The target was a bacterial protein containing a polymerase nucleotidyl transferase domain.

Target sequence: MDIDFEMEIKSITAQIVQKYGPEKIILFGSAARGAVGPDSDADFLIIKSQTPYYGADRIRELSRLIDRDIPVDFLVYRPEEFEKRPQMGDPFLKAILKEGKVLYG

Starting nanobody (VHH) sequence: DVQLVESGGGLVQAGGSLRLSCAASGFTLSDYSMYWGRQAPGKGREWVSGIMKDEGNTAYASSVKGRFTISRDNAKNTLYLQMNNLKPEDTALYYCARPRSSSGGRYKPLYWGQGTQVTVSS

Co-folded model of the target and the binder:
Amino acid sequence: MDIDFEMEIKSITAQIVQKYGPEKIILFGSAARGAVGPDSDADFLIIKSQTPYYGADRIRELSRLIDRDIPVDFLVYRPEEFEKRPQMGDPFLKAILKEGKVLYG
Amino acid sequence: DVQLVESGGGLVQAGGSLRLSCAASGFTLSDYSMYWGRQAPGKGREWVSGIMKDEGNTAYASSVKGRFTISRDNAKNTLYLQMNNLKPEDTALYYCARPRSSSGGRYKPLYWGQGTQVTVSS
Repeated sequence: MDIDFEMEIKSITAQIVQKYGPEKIILFGSAARGAVGPDSDADFLIIKSQTPYYGADRIRELSRLIDRDIPVDFLVYRPEEFEKRPQMGDPFLKAILKEGKVLYG
Repeated sequence: DVQLVESGGGLVQAGGSLRLSCAASGFTLSDYSMYWGRQAPGKGREWVSGIMKDEGNTAYASSVKGRFTISRDNAKNTLYLQMNNLKPEDTALYYCARPRSSSGGRYKPLYWGQGTQVTVSS
């Protein structure tokens, strides 16, 4: 991973931990694989138990707390959603669990 | 002509304190997020702390939280890192850095200073 891009990821991670208080943060997608270019986004899966019912509301709540200087995508799951979906055969979440990089938790 | 010049490093005994400064020129400090990073001998550069552009939300690496405080003086266009209860593992070259704003969502490398050496003796 590009050292300067990693610095931005570390900043965002520390902000999420300190302002949002999640149980776990996982980096996934091209950034987790080390394939970072000028058009790359940083993709974050955040696990947090006390969140709004709808995913879009979760993302808005988190996004208002976090300053970022790179493009980011947030996905926020509750712990039970994170645990149950791979057992139900969700290929997207299985890929994250297999290839994602745990940043916190 | 973005320039970042760090100062205030030195030799200090464990348990001591130092205050690092980063004089910024070529931009208004408060318009940007600012970071401190450090590089210990034989290790890669690591993020230490950040202060965000708007009302100065701060964040810290877990290894320094509670001991280090990032701040800025907008009138002097200067970033600070107050380091208390220093440990030998804090020995490193300390750098300040400014992110670049992405144009159209594109990532760009950070601006870095030349660094100031902090050496903590046991």

The target site combined a helical face running from Asp4 to Lys19 with loops around Pro38 and Asp67. It was largely acidic, with nonpolar surface at Phe5, Met7, Ala14 and Ile70. Numbering is sequential along each chain and follows no antibody scheme. All structures and binding effects described here were predicted by computation, and none was measured.

## Design 1

Nanobody CDR3 mutations Pro99 to Lys and Arg106 to Gly were together predicted to be deleterious. Lys99 added salt bridges to target Glu8 and Asp67, but Gly106 gave up packing against target Pro38 and a salt bridge to Asp39. The losses may have outweighed the gains, and the starting design remained the incumbent.

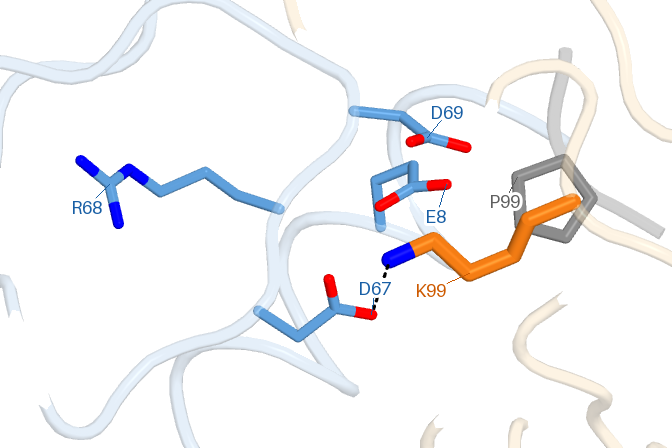
Pro99 to Lys near target Glu8, Asp67 and Asp69, with the old side chain gray, the new one orange and target residues blue. Here and below, any dashes link polar atoms that lie close in one sampled model; the text follows the consensus of the predictions, so the two can differ.

## Design 2

Asn57 to Asp, in CDR2, was predicted to weaken binding greatly. Asn57 had rested against target Lys19, whereas the variant could not be placed reliably. A nearby lysine was evidently not enough to make an acid favorable.

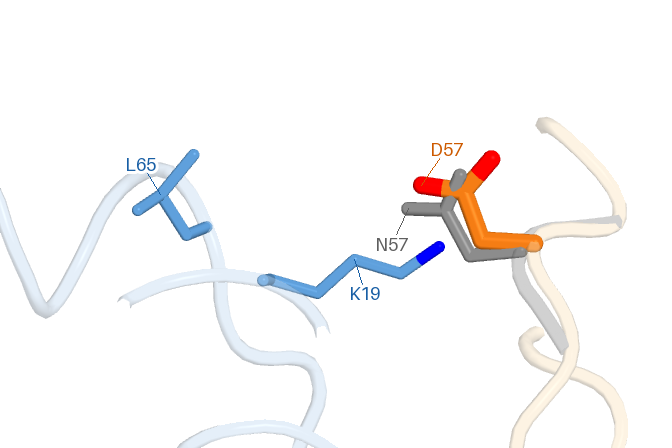
Asn57 to Asp, overlaid on the incumbent's pose, near target Lys19 and Leu65.

## Design 3

Tyr107 to Phe, in CDR3, was far inferior by the score. The tyrosine had contacted target Asp4, Phe5 and Ile70 and hydrogen-bonded to the Phe5 backbone. Losing its hydroxyl may have mattered in this background, but the variant's pose was too uncertain to tell.

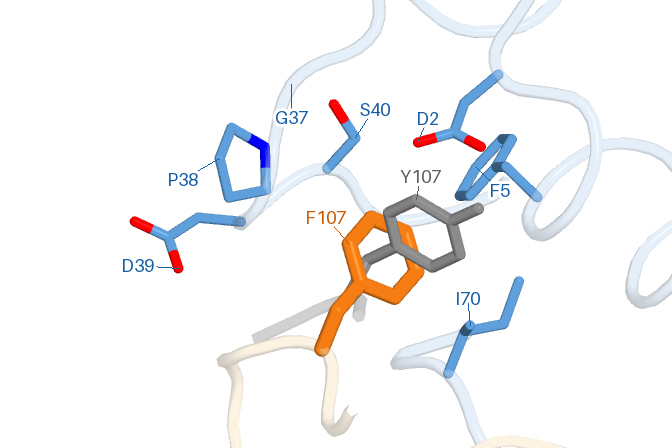
Tyr107 to Phe near target Phe5, Pro38 and Ile70.

## Design 4

Met52 to Tyr, in CDR2, was predicted to strengthen binding and was carried forward. Tyrosine preserved the packing against target Gln15 and Asp67 and added a hydrogen bond to Ser11, while nanobody Lys53 gained a salt bridge and a backbone hydrogen bond to target Asp67. A ring with a polar tip probably suited this polar surface.

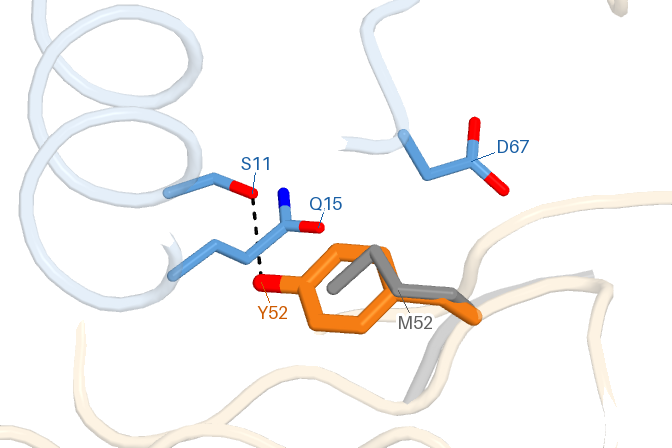
Met52 to Tyr near target Ser11, Gln15 and Asp67.

## Design 5

Tyr107 to Trp was predicted to be strongly deleterious. The indole only grazed target Pro38, Asp69 and Ile70, losing the tyrosine's hydrogen bonds to Asp2, Phe5 and Pro38. It was probably too bulky for the same seat.

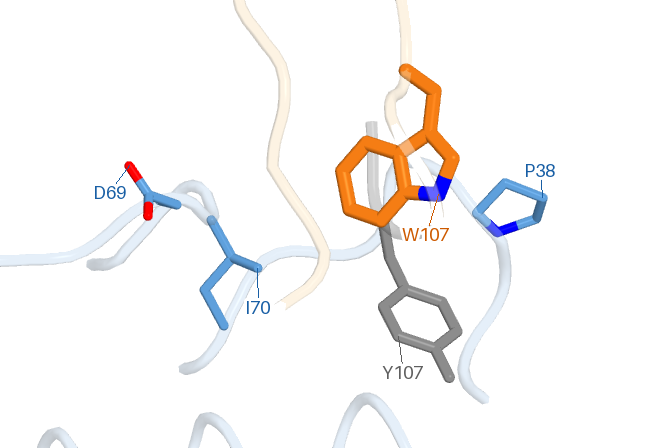
Tyr107 to Trp near target Pro38, Asp69 and Ile70, with the incumbent overlaid on the new pose.

## Design 6

Asn57 to Glu was far inferior by the score. No dependable pose showed what replaced the contact with target Lys19. As both acids fared poorly, charge was a likelier cause than length, perhaps through repulsion from target Asp67.

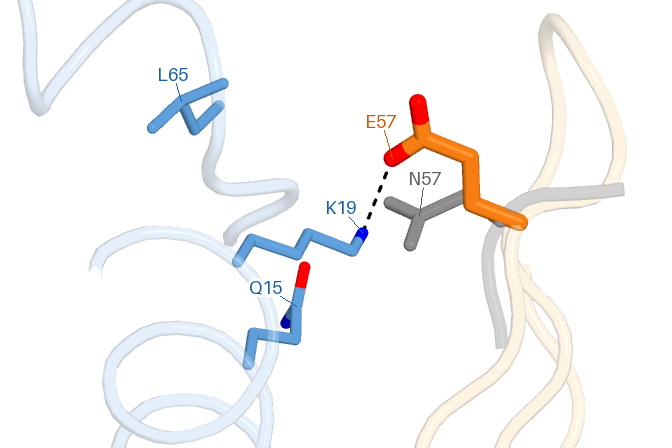
Asn57 to Glu near target Gln15, Lys19 and Leu65.

## Design 7

Asp54 to Ser, in CDR2, and Arg106 to His were jointly predicted to be beneficial, and both entered the incumbent. Asp54 had lacked a stable contact, whereas Ser54 hydrogen-bonded to target Asp67 through backbone and side chain. His106 replaced arginine's packing and salt bridge with hydrogen bonds to target Asp39 and the Pro38 backbone, and nanobody Asn57 gained hydrogen bonds to target Lys19 and Asp67. Removing an acid beside an acidic loop plausibly helped, although neither mutation was tested alone.

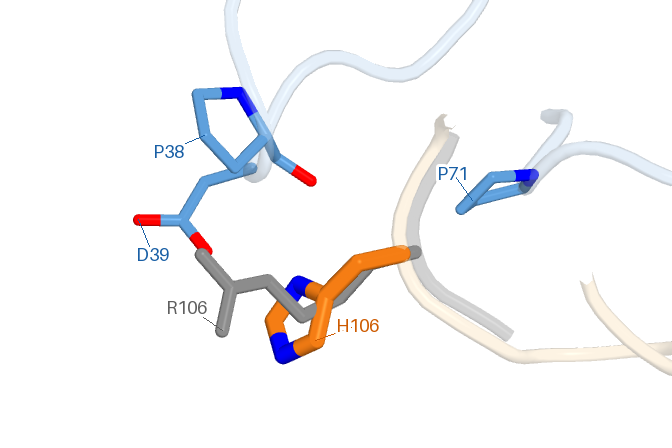
Arg106 to His near target Pro38, Asp39 and Pro71.

## Design 8

Combining Tyr52 to Asp with Asn57 to Phe was predicted to weaken binding severely. The original side chains had hydrogen-bonded to target Ser11, Gln15, Lys19 and Asp67. Disruption of this network was a possible cause, but the variant had no reliable pose and the two effects could not be separated.

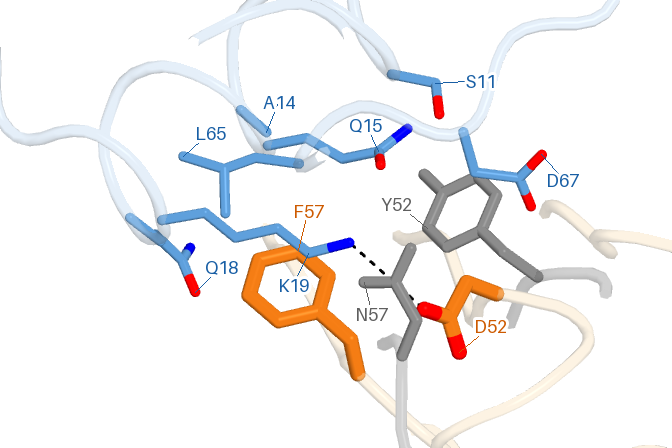
Tyr52 to Asp and Asn57 to Phe near target Ser11, Gln15, Lys19 and Asp67.

## Design 9

Tyr52 to Arg was predicted to be highly deleterious. It removed the ring lying against target Gln15 and Asp67 and the hydroxyl bonded to Ser11, and the binding mode became uncertain. Complementary charge apparently could not substitute for tyrosine's fit.

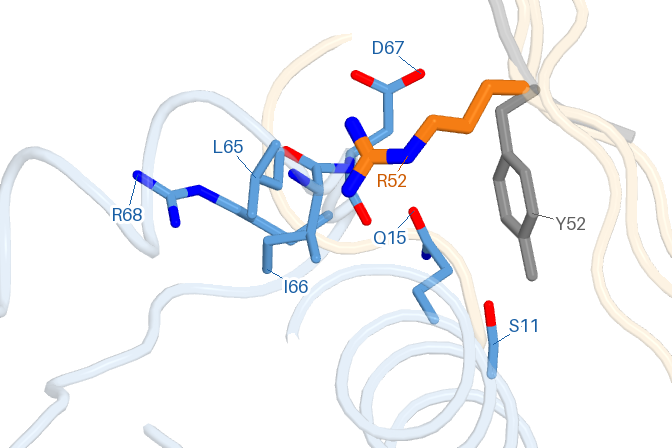
Tyr52 to Arg, overlaid on the incumbent's pose, near target Ser11, Gln15 and Asp67.

## Design 10

Ser54 to Asn with Pro99 to Arg was far inferior by the score. Arg99 retained proline's contact with target Asp69 and added salt bridges to Glu8 and Asp67. However, Asn54 scarcely reached target Asp67, and nanobody Ser33 and Asn57 also lost hydrogen bonds. The new ion pairs seemingly did not compensate, though neither mutation could be blamed individually.

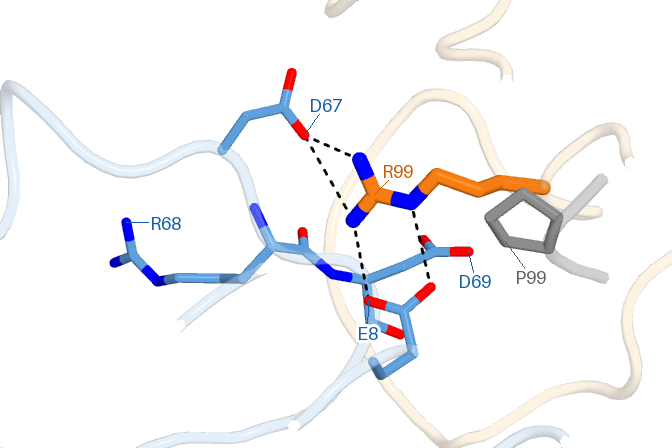
Pro99 to Arg near target Glu8, Asp67, Arg68 and Asp69.

## Design 11

Pro109 to Asn, in CDR3, was predicted to be neutral and was not retained. Proline had only brushed target Asp4, and asparagine was similarly peripheral beside target Asp2 and Asp4.

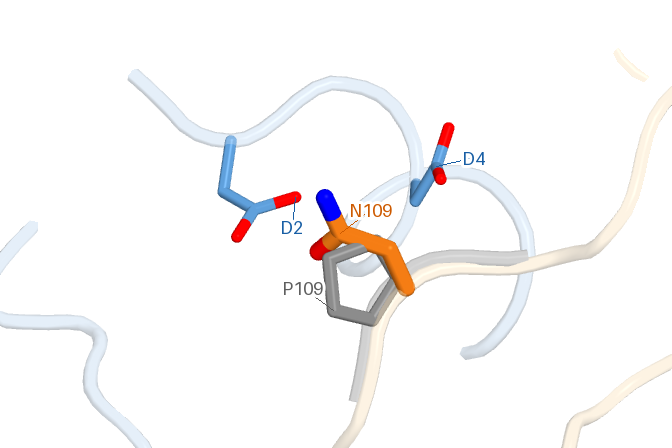
Pro109 to Asn near target Asp2 and Asp4.

## Design 12

Tyr107 to Ser was predicted to weaken binding. Packing against target Asp2, Asp4, Phe5, Val36 and Ile70 vanished along with the hydrogen bonds, leaving a marginal contact with Pro38. Serine was presumably too small to fill the space.

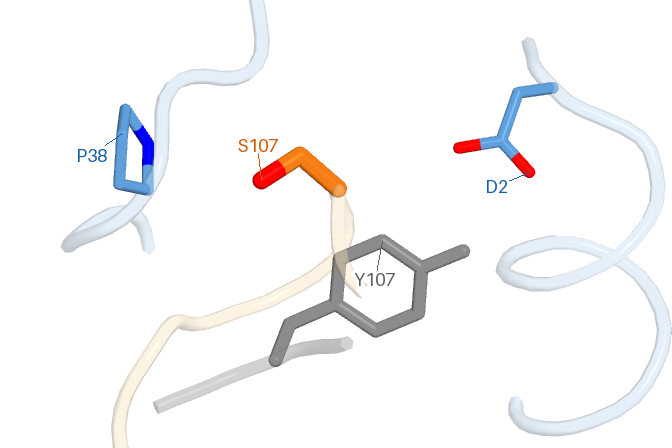
Tyr107 to Ser near target Asp2 and Pro38, with the incumbent overlaid on the new pose.

## Design 13

Tyr107 to Phe, now made alongside Tyr52, Ser54 and His106, was predicted to be neutral and was not adopted. Phenylalanine lost the hydrogen bonds to target Asp2 and Phe5 but kept the ring packing and the backbone bond to Pro38. The contrast with design 3 suggested that the hydroxyl became dispensable with better support elsewhere.

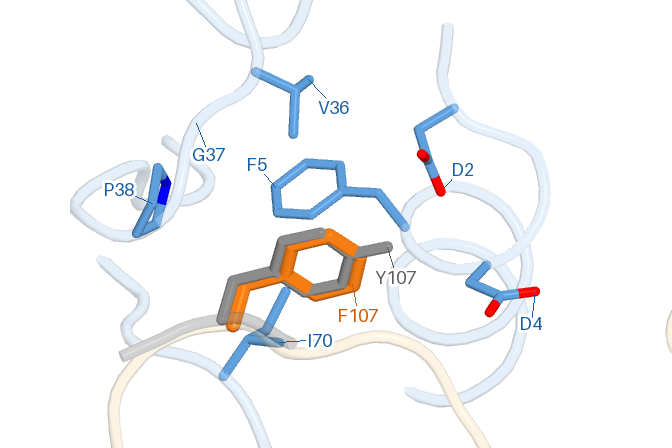
Tyr107 to Phe near target Asp2, Phe5, Val36, Pro38 and Ile70.

## Design 14

Pro109 to Gly was superior by the score and gave the new incumbent. Both residues made only glancing contact with target Asp4, and nanobody Leu110 lost its packing against target Glu8, so the contacts did not explain the gain. Glycine may have relaxed the CDR3 backbone.

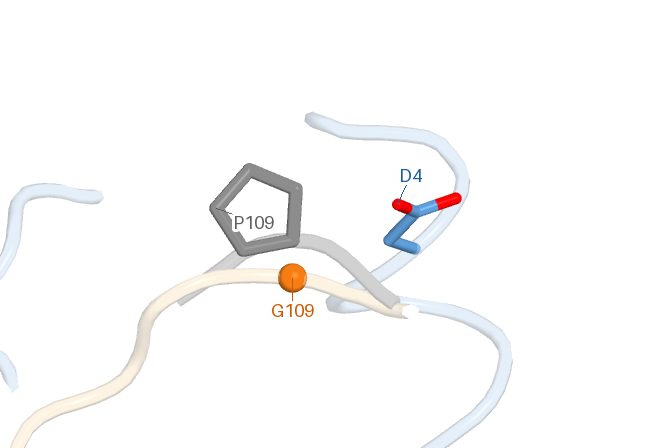
Pro109 to Gly near target Asp4.

## Design 15

Ser33 to Thr in CDR1, paired with Leu110 to Phe in CDR3, was predicted to be deleterious. Thr33 maintained the hydrogen bond to target Asp69, but nanobody Tyr35 lost its own. Phe110 exchanged contact with target Met7 for Glu8 and lost the backbone hydrogen bond to Asp4, any of which may have contributed.

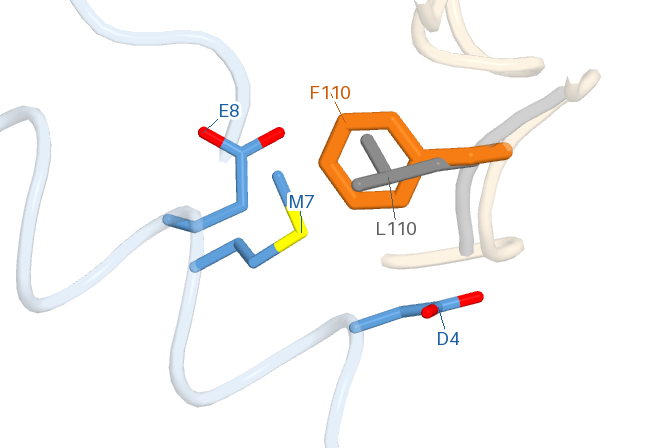
Leu110 to Phe near target Asp4, Met7 and Glu8.

## Design 16

Ser101 to Glu, in CDR3, was about level by the score, and the incumbent stood. Serine had hardly met target Asp69 and glutamate found no lasting partner, consistent with a position at the edge of the interface.

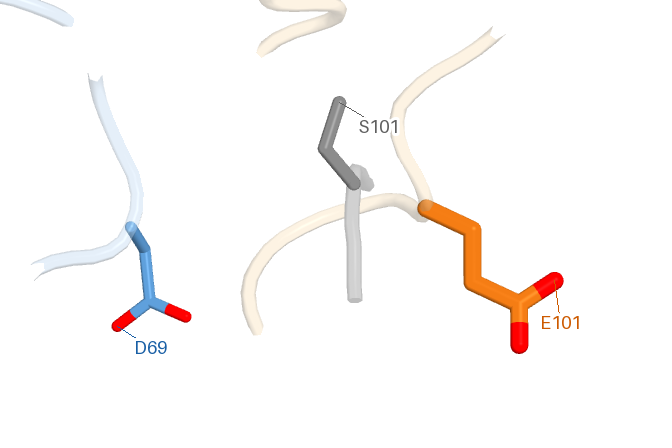
Ser101 to Glu near target Asp69.

## Design 17

Leu110 to Phe alone was predicted to weaken binding. The backbone bond to target Asp4 survived, but packing against Met7 was again lost, as was the bond from nanobody Tyr35 to target Asp69. Leucine appeared the better fit to the methionine, and its replacement could have accounted for design 15.

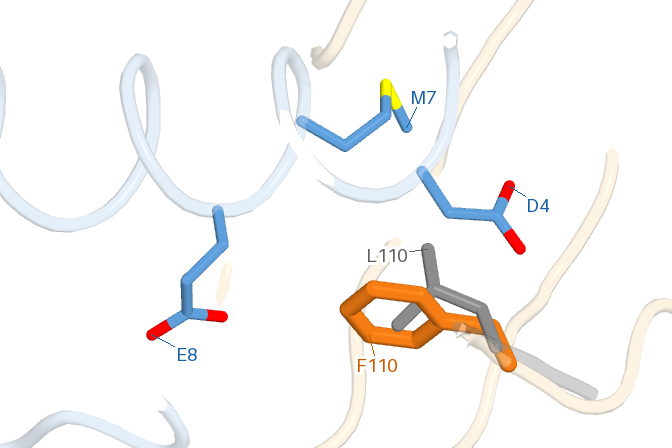
Leu110 to Phe beside target Asp4, Met7 and Glu8.

## Design 18

Tyr35 to Trp, in CDR1, with Ser54 to Arg was inferior by the score. Trp35 still lay against the target helix but lacked tyrosine's hydrogen bonds to Glu8 and Asp69. Arg54 traded a side-chain hydrogen bond to target Asp67 for a salt bridge and reached the target Arg64 backbone. The missing Tyr35 hydroxyl may have been costly, but its effect was not isolated.

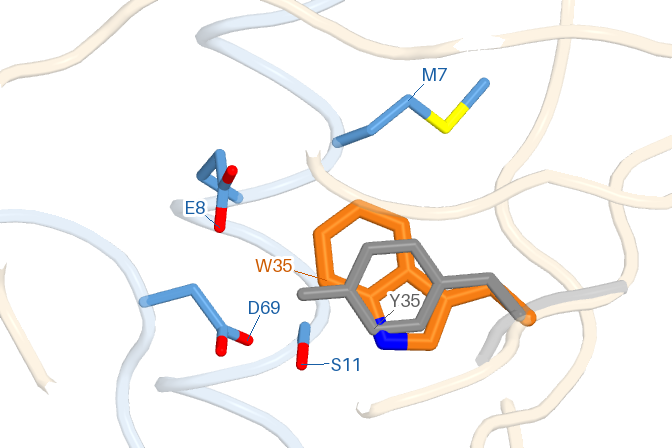
Tyr35 to Trp near target Met7, Glu8, Ser11 and Asp69.

## Design 19

Ser33 to Val was predicted to be strongly deleterious. Valine could not make serine's hydrogen bond to target Asp69. Nanobody Tyr35 also lost its bond to that residue, and Ser54 its backbone bond to target Asp67, suggesting that a nonpolar group unsettled the surrounding network.

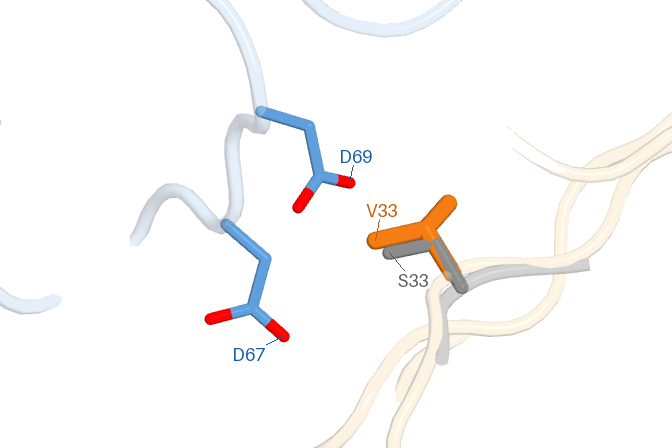
Ser33 to Val near target Asp67 and Asp69.

## Final design and target preferences

Design 14 was the best overall and was far superior to the start by the score. It carried Met52 to Tyr, Asp54 to Ser, Arg106 to His and Pro109 to Gly, and its interface was predicted with confidence.

Final sequence: DVQLVESGGGLVQAGGSLRLSCAASGFTLSDYSMYWGRQAPGKGREWVSGIYKSEGNTAYASSVKGRFTISRDNAKNTLYLQMNNLKPEDTALYYCARPRSSSGGHYKGLYWGQGTQVTVSS

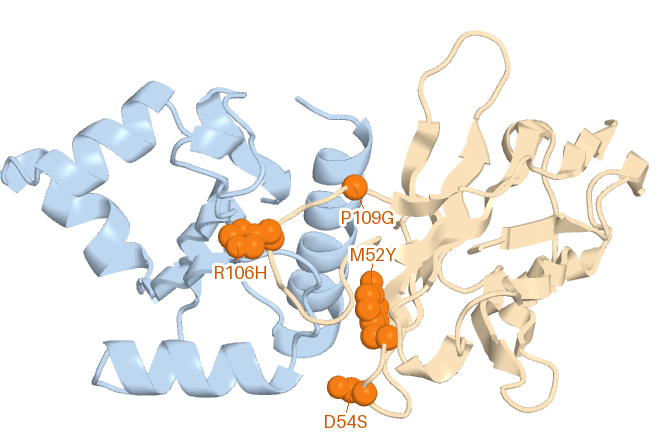
The final complex, with the target pale blue, the nanobody pale orange and side chains differing from the start as orange spheres.

Against the target's acidic Glu8, Asp67 and Asp69 and nearby polar residues, the predictions favored neutral hydrogen-bonding side chains: nanobody Ser33, Tyr35, Tyr52, Ser54 and Asn57. In CDR3 they favored a six-membered aromatic ring at 107, most dependably tyrosine, with glycine at 109 and leucine at 110, while His106 was supported only jointly with Ser54. Framework Trp47 and Trp112 covered target Met7 but were never varied.

The predictions disfavored acids at nanobody position 57, charged replacements for Tyr52, valine at 33, tryptophan or serine at 107, and phenylalanine at 110. Although the site was acidic, no design that introduced lysine or arginine improved on its incumbent, albeit mostly in paired mutations. Fit and hydrogen bonding appeared to matter more than added positive charge.